# Minibinder mutations against an RGS domain-containing protein

The target was an RGS domain-containing protein from *Trachymyrmex zeteki*.

Target sequence: MSLTNQMFDCIKTNNLTKEELDRITDDVSKALIDPKGNELFESYLSQFKFSDGLASLRLYNTCSKILNEKHNRASQGNLSKESLESLIIKVKMIKETIEKDVTVIDFDVMTDLNQALMTKNKEKLVSVLERIKEECQNSLRNLHQNFRLYLLKNNVRN

Starting binder sequence: GRAEQNREYREQMMVLVEKLIRVIKEYPPGSPLREVAKELLKILKALLKYLEENPNASAAELERARRILRAVQREFKKVRRADEAAKAAQ

Predicted structure:
């Protein structure tokens, strides 16, 4: 790791409160839900060139964004006729991303994704996105342990 | 039906084949990841050929193919994770 990278990392992590540090280092699910934890974890994966982990985190975030948008529209009573078509397009893009760059998604999940696309079934598309999100999160547990140690080492030197 | 299932498995096998080929091209000879990818590629190519030649494969044969595909995928994930961890230790 270059001297410049060490200095940059110290600056990025020195603004963590004790509560933020505890939450972000507790487990991977809490780190991913916390916007600051998610951003720091992405920076960590990028800086240390964990390419598979970075792809998994970005896929997790993409799925999470789509699922949150879907939930918000339902809560507001938004009935856009293009809602299903938009979801299908986004799931097709996710399929392409997985086929190219992501190794962690179970073959059975991809079978379910293809079936959901073929039948254009909204509930199945949502269910598959939830499953993909879960598998991305599970794949990040070991890297999160490394991230936890990195943060604690850099925040307890004083 | 079984014919559709056979085609779905072959499609997923081809996706994994492309990923294995990319590893073989990108990693130097002797790399543990490259050597495992070569072994897994041999397994998938044989399975692909079998399914292509047997479009009416039985349910039992398709289930065996599914289990092999899943095992290959699991081994590839394992060795990729080990390679990533080895890079991090440098």
């Amino acid at each position: 790791m270059s001297l410049t990278n060490q200095m940059f990392d110290c600056i990025k992590t020195n603004n963590l409160t004790k509560e933020e540090l505890d939450r972000i280092t507790d487990d991977v699910s809490k780190a991913l839900i916390d916007p600051k934890g998610n951003e720091l974890f992405e920076s960590y994966l990028s800086q240390f060139k964990f390419s598979d982990g970075l792809a998994s985190l970005r896929l997790y975030n993409t799925c999470s964004k789509i699922l949150n948008e879907k939930h918000n529209r339902a809560s507001q009573g938004n009935l856009s006729k293009e809602s299903l078509e938009s979801l299908i397009i986004k799931v097709k893009m996710i399929k392409e991303t997985i086929e190219k760059d992501v190794t962690v998604i179970d073959f059975d999940v991809m079978t379910d994704l293809n079936q959901a696309l073929m039948t254009k079934n909204k509930e199945k598309l949502v269910s598959v996105l939830e499953r993909i999100k879960e598998e991305c999160q599970n794949s990040l547990r070991n890297l999160h342990q490394n991230f936890r140690l990195y943060l604690l080492k850099n925040n307890v030197r004083n | 039906g079984r014919a559709e299932q056979n085609r779905e498995y072959r499609e997923q096998m081809m996706v994994l084949v492309e990923k294995l080929i990319r590893v073989i091209k990108e990693y130097p000879p002797g790399s543990p990841l490259r050597e495992v990818a070569k072994e897994l590629l041999k397994i998938l190519k044989a399975l692909l050929k079998y399914l292509e030649e047997n479009p009416n494969a039985s349910a039992a044969e398709l289930e065996r193919a599914r289990r092999i595909l899943r095992a290959v995928q699991r081994e590839f994930k394992k060795v990729r994770r080990a390679d990533e961890a080895a890079k991090a230790a440098q």

All structures and effects reported here were computed by prediction, not measured.

## The end of helix 3

Round 1 mutated binder Lys87 to Gln, and the predicted effect on affinity was beneficial. The lysine had made no steady target contact, while the glutamine brushed target Lys49 and Phe50. Removing a positive charge near Lys49 may have eased the approach. Contacts also shifted elsewhere, notably the hydrogen bonds from binder Lys19 to the target backbone, so the gain may not have been purely local. This variant became the working design.

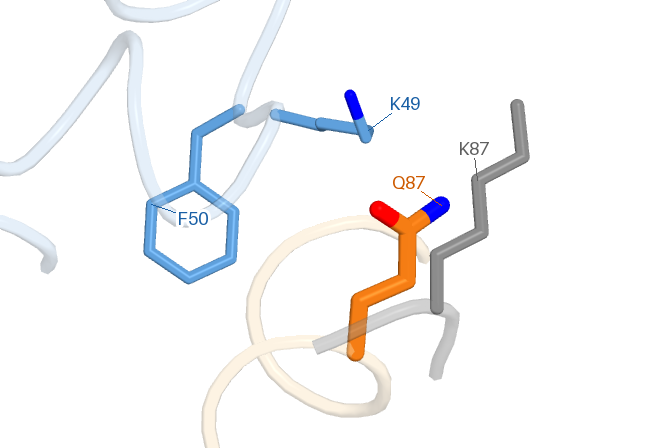
Binder Lys87 to Gln beside target Lys49 and Phe50, with the old side chain gray, the new one orange and target residues blue. Here and below, any dashes link polar atoms that lie close in one sampled model; the discussion ignores those that don't recur across predictions.

In round 2, binder Glu84 to His gave a modelled interaction far weaker than that of the working design. The glutamate had rested against target Phe50, Asp52 and Leu143 and hydrogen-bonded to the backbone of Ser51, Asp52 and Gly53, despite sharing a negative charge with Asp52. The variant could not be placed reliably on the target, perhaps because a rigid ring fitted this site poorly. Glu84 was retained.

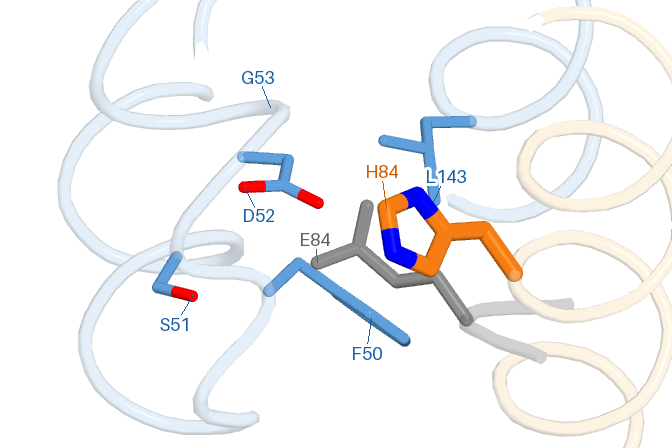
Binder Glu84 to His, with target Phe50, Ser51, Asp52, Gly53 and Leu143.

## Outside the contact surface

With Leu33 to Lys installed in round 3, the binder was predicted to be superior. Neither side chain at this helix 2 position contacted the target steadily, so any benefit was presumably indirect. Binder Lys19 and Val23 now lay against target Val102, and binder Gln87 gained a hydrogen bond to the backbone of target Lys49. Binder Glu84 lost its packing and hydrogen bond with target Asp52. Lys33 joined Gln87 in the working design.

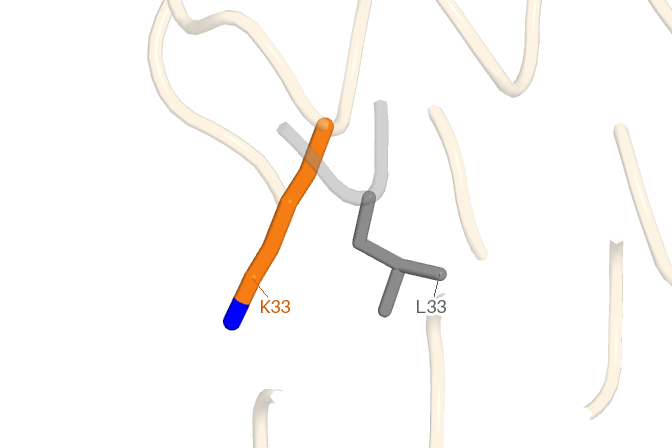
Binder Leu33 to Lys, with no target residue close enough to draw.

Incorporating Ala65 to Gly into the binder in round 4 left the expected affinity about the same. Neither residue had a lasting contact with the target. Glycine usually destabilizes a helix, but no clear cost appeared at this point in helix 3. The mutation was not carried forward.

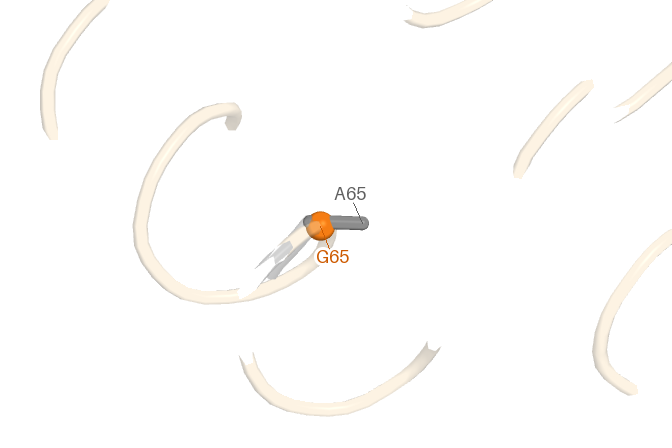
Binder Ala65 to Gly, with no target residue nearby.

In round 5, the binder variant Glu26 to Arg was predicted to perform far worse than the working design. Glu26, in helix 1, had no steady target partner, yet reversing its charge left no credible model of the complex. The contacts did not explain this, and the glutamate stayed.

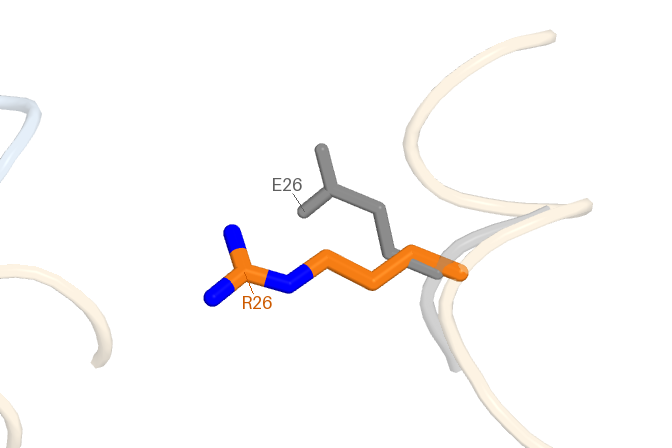
Binder Glu26 to Arg laid onto the earlier design's pose, with no target residue in range.

Round 6 mutated binder Asn6 to Leu, with a strongly detrimental effect on computed affinity. Neither residue engaged the target from this early position in helix 1. Elsewhere, binder Glu11 came close to the like-charged target Glu99, binder Lys19 and Val23 stopped packing against target Val102, and Lys19 exchanged one backbone hydrogen bond for another. These shifts may have contributed, though their link to the mutation was unclear. Asn6 was kept.

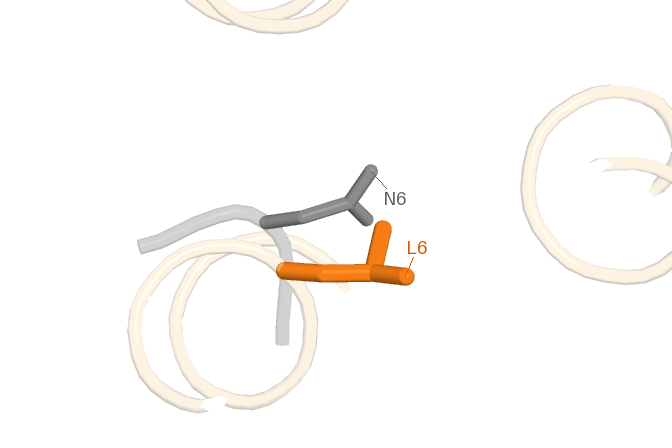
Binder Asn6 to Leu, with no target residue close enough to show.

In round 7, binder Tyr27 to Val lost much of the working design's predicted binding strength. The tyrosine sat in a loop without steady target contact, and the variant had no dependable binding pose. The large ring may have supported the binder's own fold, but the interface offered no explanation. The mutation was discarded.

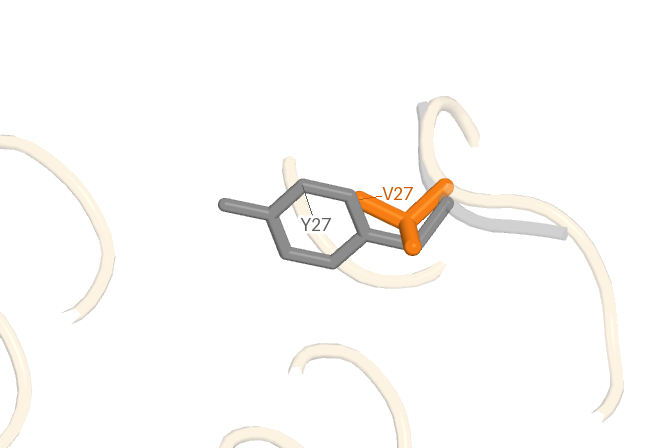
Binder Tyr27 to Val superimposed on the earlier design's pose, with no target residue nearby.

## The target-facing side of helix 3

With Gln73 to Ile installed in round 8, the binder was predicted to be far inferior. The glutamine had packed against target Val104 and Phe107 while hydrogen-bonding to the backbone of Ile105 and Phe107. Isoleucine preserved the packing but had no polar group for those bonds, which suggested that hydrophobic contact alone was insufficient here. The hydrogen bond from binder Gln87 to target Lys49 also disappeared. Gln73 remained.

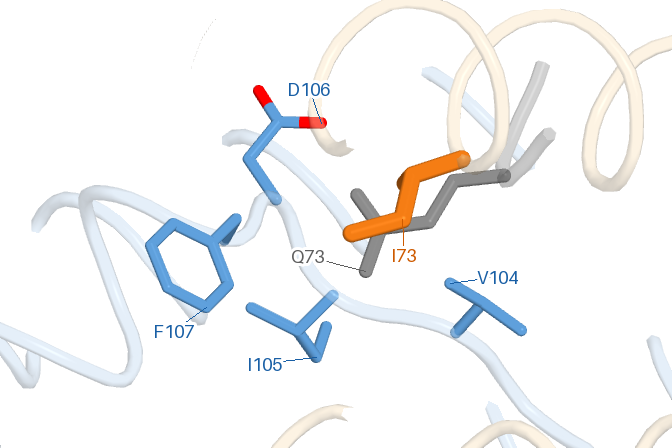
Binder Gln73 to Ile, with target Val104, Ile105, Asp106 and Phe107.

Incorporating Lys77 to Met into the binder in round 9 reduced the expected affinity. The lysine had lain along target Val104, hydrogen-bonded to its backbone and formed a salt bridge with target Glu135. Methionine, similarly long but uncharged, kept only the packing. Binder Glu84 regained contacts with target Ser51 and Asp52, while binder Gln87 lost its hydrogen bond. The missing amine was the likeliest cause of the decline, and Lys77 was retained.

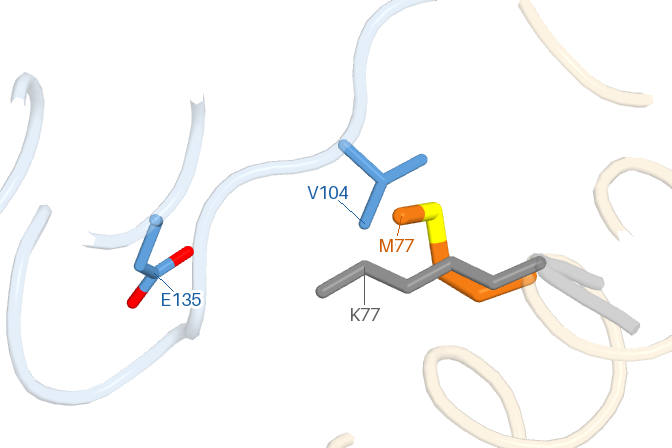
Binder Lys77 to Met, with target Val104 and Glu135.

In round 10, the binder variant Gln73 to Lys performed far worse than the working design in the prediction. No trustworthy complex emerged, although lysine might have seemed suited to the nearby target Asp106 and Asp108. An amide can both donate and accept hydrogen bonds, whereas lysine's charged amine only donates. Together with round 8, this suggested that the target backbone called for the amide specifically. The working design was unchanged.

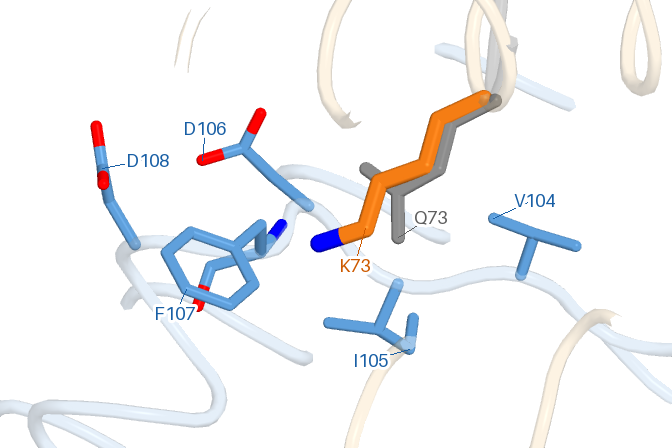
Binder Gln73 to Lys laid onto the earlier design's pose, with target Val104 through Asp108.

Round 11 mutated binder Arg81 to Ser, and the modelled effect on affinity was strongly detrimental. The arginine had only grazed target Ser139 and Asn142, and the serine grazed Asn142 alone. So small a local change hardly accounted for the result. Farther away, binder Glu8 and Lys19 lost packing against target Asn114 and Val102, respectively, while binder Phe76 and Lys77 met target Thr103, hinting at a shifted fit. Arg81 stayed.

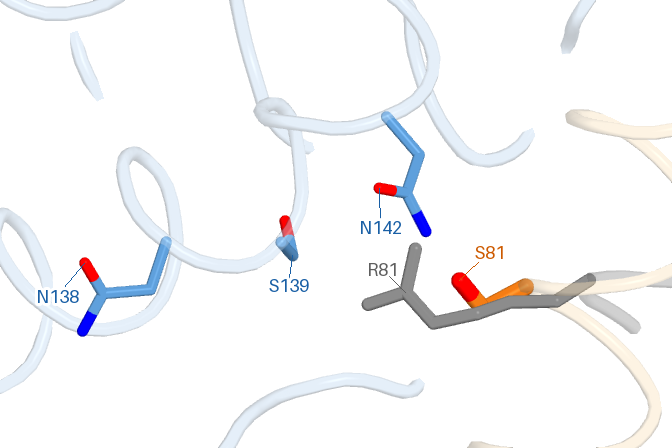
Binder Arg81 to Ser, with target Asn138, Ser139 and Asn142.

In round 12, binder Arg66 to Met greatly weakened the predicted interaction relative to the working design. The arginine had both packed against target Phe107 and formed a salt bridge with target Asp108. Methionine could in principle supply the packing but not the charge, which may explain why its binding pose was uncertain. The mutation was set aside.

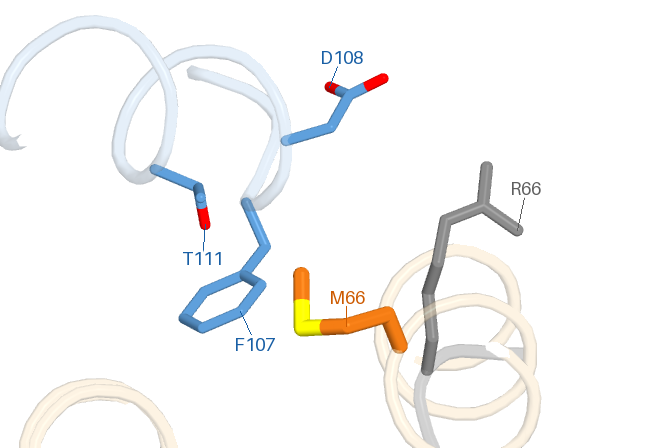
Binder Arg66 to Met, with target Phe107, Asp108 and Thr111.

With Glu84 to Trp installed in round 13, the binder was expected to be much poorer. In the working design, the glutamate now packed against target Leu143 and still lay near the like-charged Asp52. Tryptophan, like histidine before it, gave no reliable pose. Both results suggested that a rigid aromatic ring cost more here than removing the repulsion could return. Glu84 was again kept.

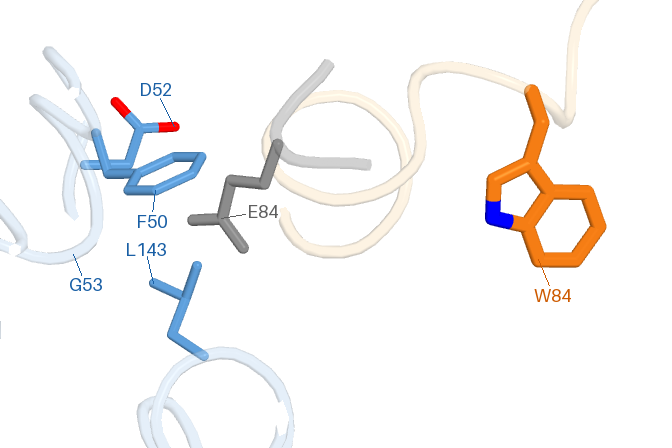
Binder Glu84 to Trp superimposed on the earlier design's pose, with target Phe50, Asp52, Gly53 and Leu143.

## Helix 1 and the surroundings of target Phe107

Incorporating Gln12 to Leu into the binder in round 14 boosted the predicted affinity. The glutamine had packed against target Phe107 and hydrogen-bonded to Thr111. Leucine gave up that bond but covered both Phe107 and Met110, so a nonpolar side chain appeared to suit this hydrophobic patch better. The gain came despite binder Val23 losing contact with target Val102. Leu12 entered the working design.

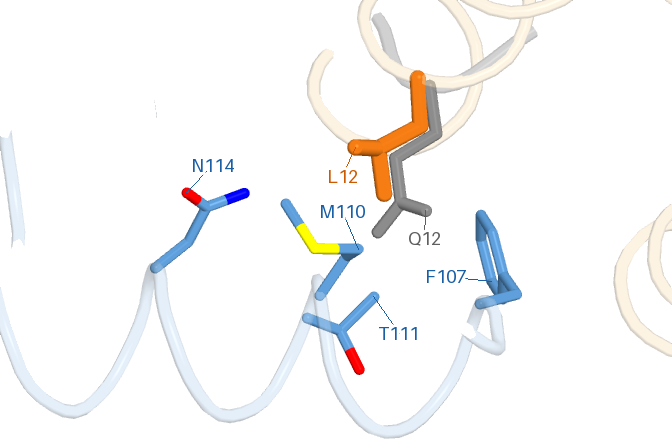
Binder Gln12 to Leu, with target Phe107, Met110, Thr111 and Asn114.

In round 15, the binder variant Leu16 to Val was computed to perform far below the working design. The leucine had just reached target Val104, and the shorter valine made no steady contact. Binder Leu12 gained packing against target Thr111, but binder Glu8 lost its contacts with target Thr111 and Asn114, and binder Arg70 lost its salt bridge to target Asp106. Leu16 may therefore have helped position the helices, and it was retained.

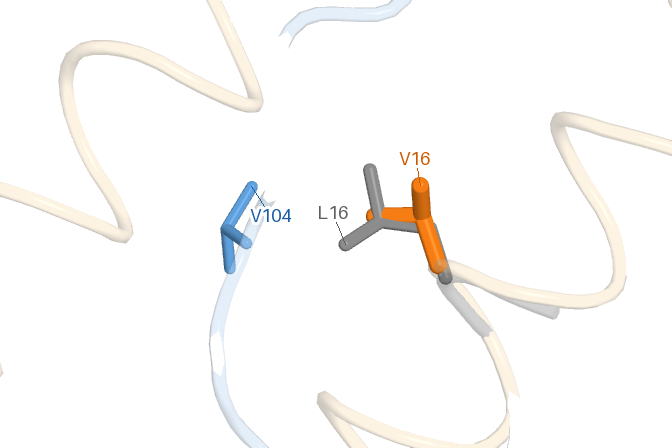
Binder Leu16 to Val, with target Val104.

Round 16 tested binder Glu26 to Arg again, now with Leu12 present, and the predicted effect on affinity was strongly detrimental. As in round 5, the glutamate had no steady target contact and the variant could not be placed with confidence. The loss remained unexplained, and Glu26 stayed.

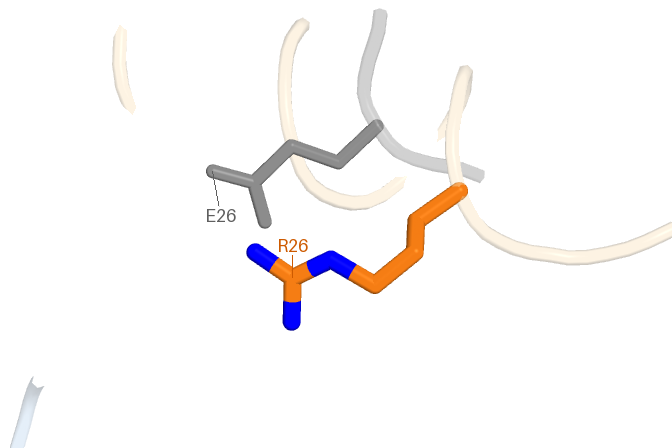
Binder Glu26 to Arg, with no target residue within drawing range.

In round 17, binder Leu69 to Arg gave a modelled interaction far weaker than that of the working design. The leucine had packed from helix 3 against target Phe107, and the variant yielded no convincing complex. A long, charged side chain probably suited this nonpolar contact poorly, even with target Asp106 and Asp108 nearby. Leu69 was kept.

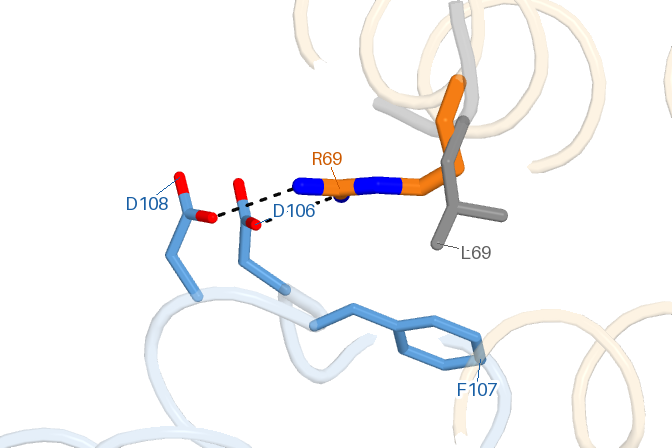
Binder Leu69 to Arg, with target Asp106, Phe107 and Asp108.

## The resulting design and the target's preferences

The best design carried Gln12 to Leu, Leu33 to Lys and Lys87 to Gln. It was predicted to bind far better than the starting design, with a confidently modelled interface.

Final binder sequence: GRAEQNREYRELMMVLVEKLIRVIKEYPPGSPKREVAKELLKILKALLKYLEENPNASAAELERARRILRAVQREFKKVRRADEAAQAAQ

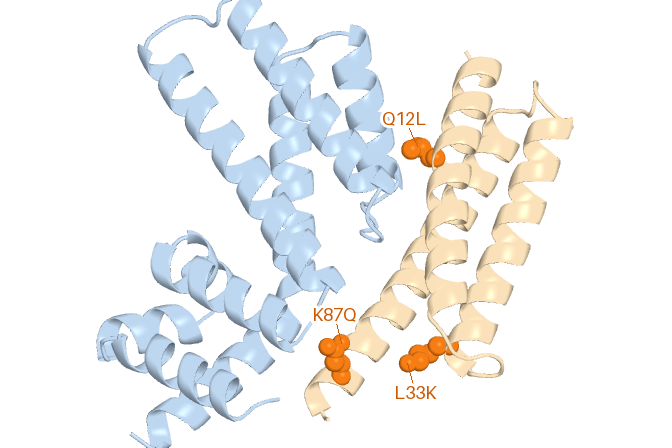
The whole final complex, with the target pale blue, the binder pale orange and side chains that differ from the start as orange spheres.

The predictions favored nonpolar cover for target Phe107 and Met110, with binder Leu12 reaching both and Tyr9 and Leu69 flanking Phe107. Around this patch they favored positive side chains facing target acids: binder Arg66 at Asp108 and Lys77 at Glu135. Binder Arg70 and Arg80, which were not mutated, paired similarly with Asp106 and Asp108, and with Asp52, respectively.

The target's backbone from Ile98 to Phe107 supplied hydrogen-bond partners for binder Lys19, Arg22 and Gln73, and the amide at position 73 was preferred to both alternatives. Near target Lys49 and Phe50, neutral glutamine was favored over lysine at binder position 87.

The predictions disfavored aromatic rings at binder position 84, arginine at 69, and nonpolar replacements at 66, 73 and 77. They also argued against treating binder residues with little or no target contact as free to change, since the mutations tried at Asn6, Leu16, Glu26, Tyr27 and Arg81 all carried large predicted costs.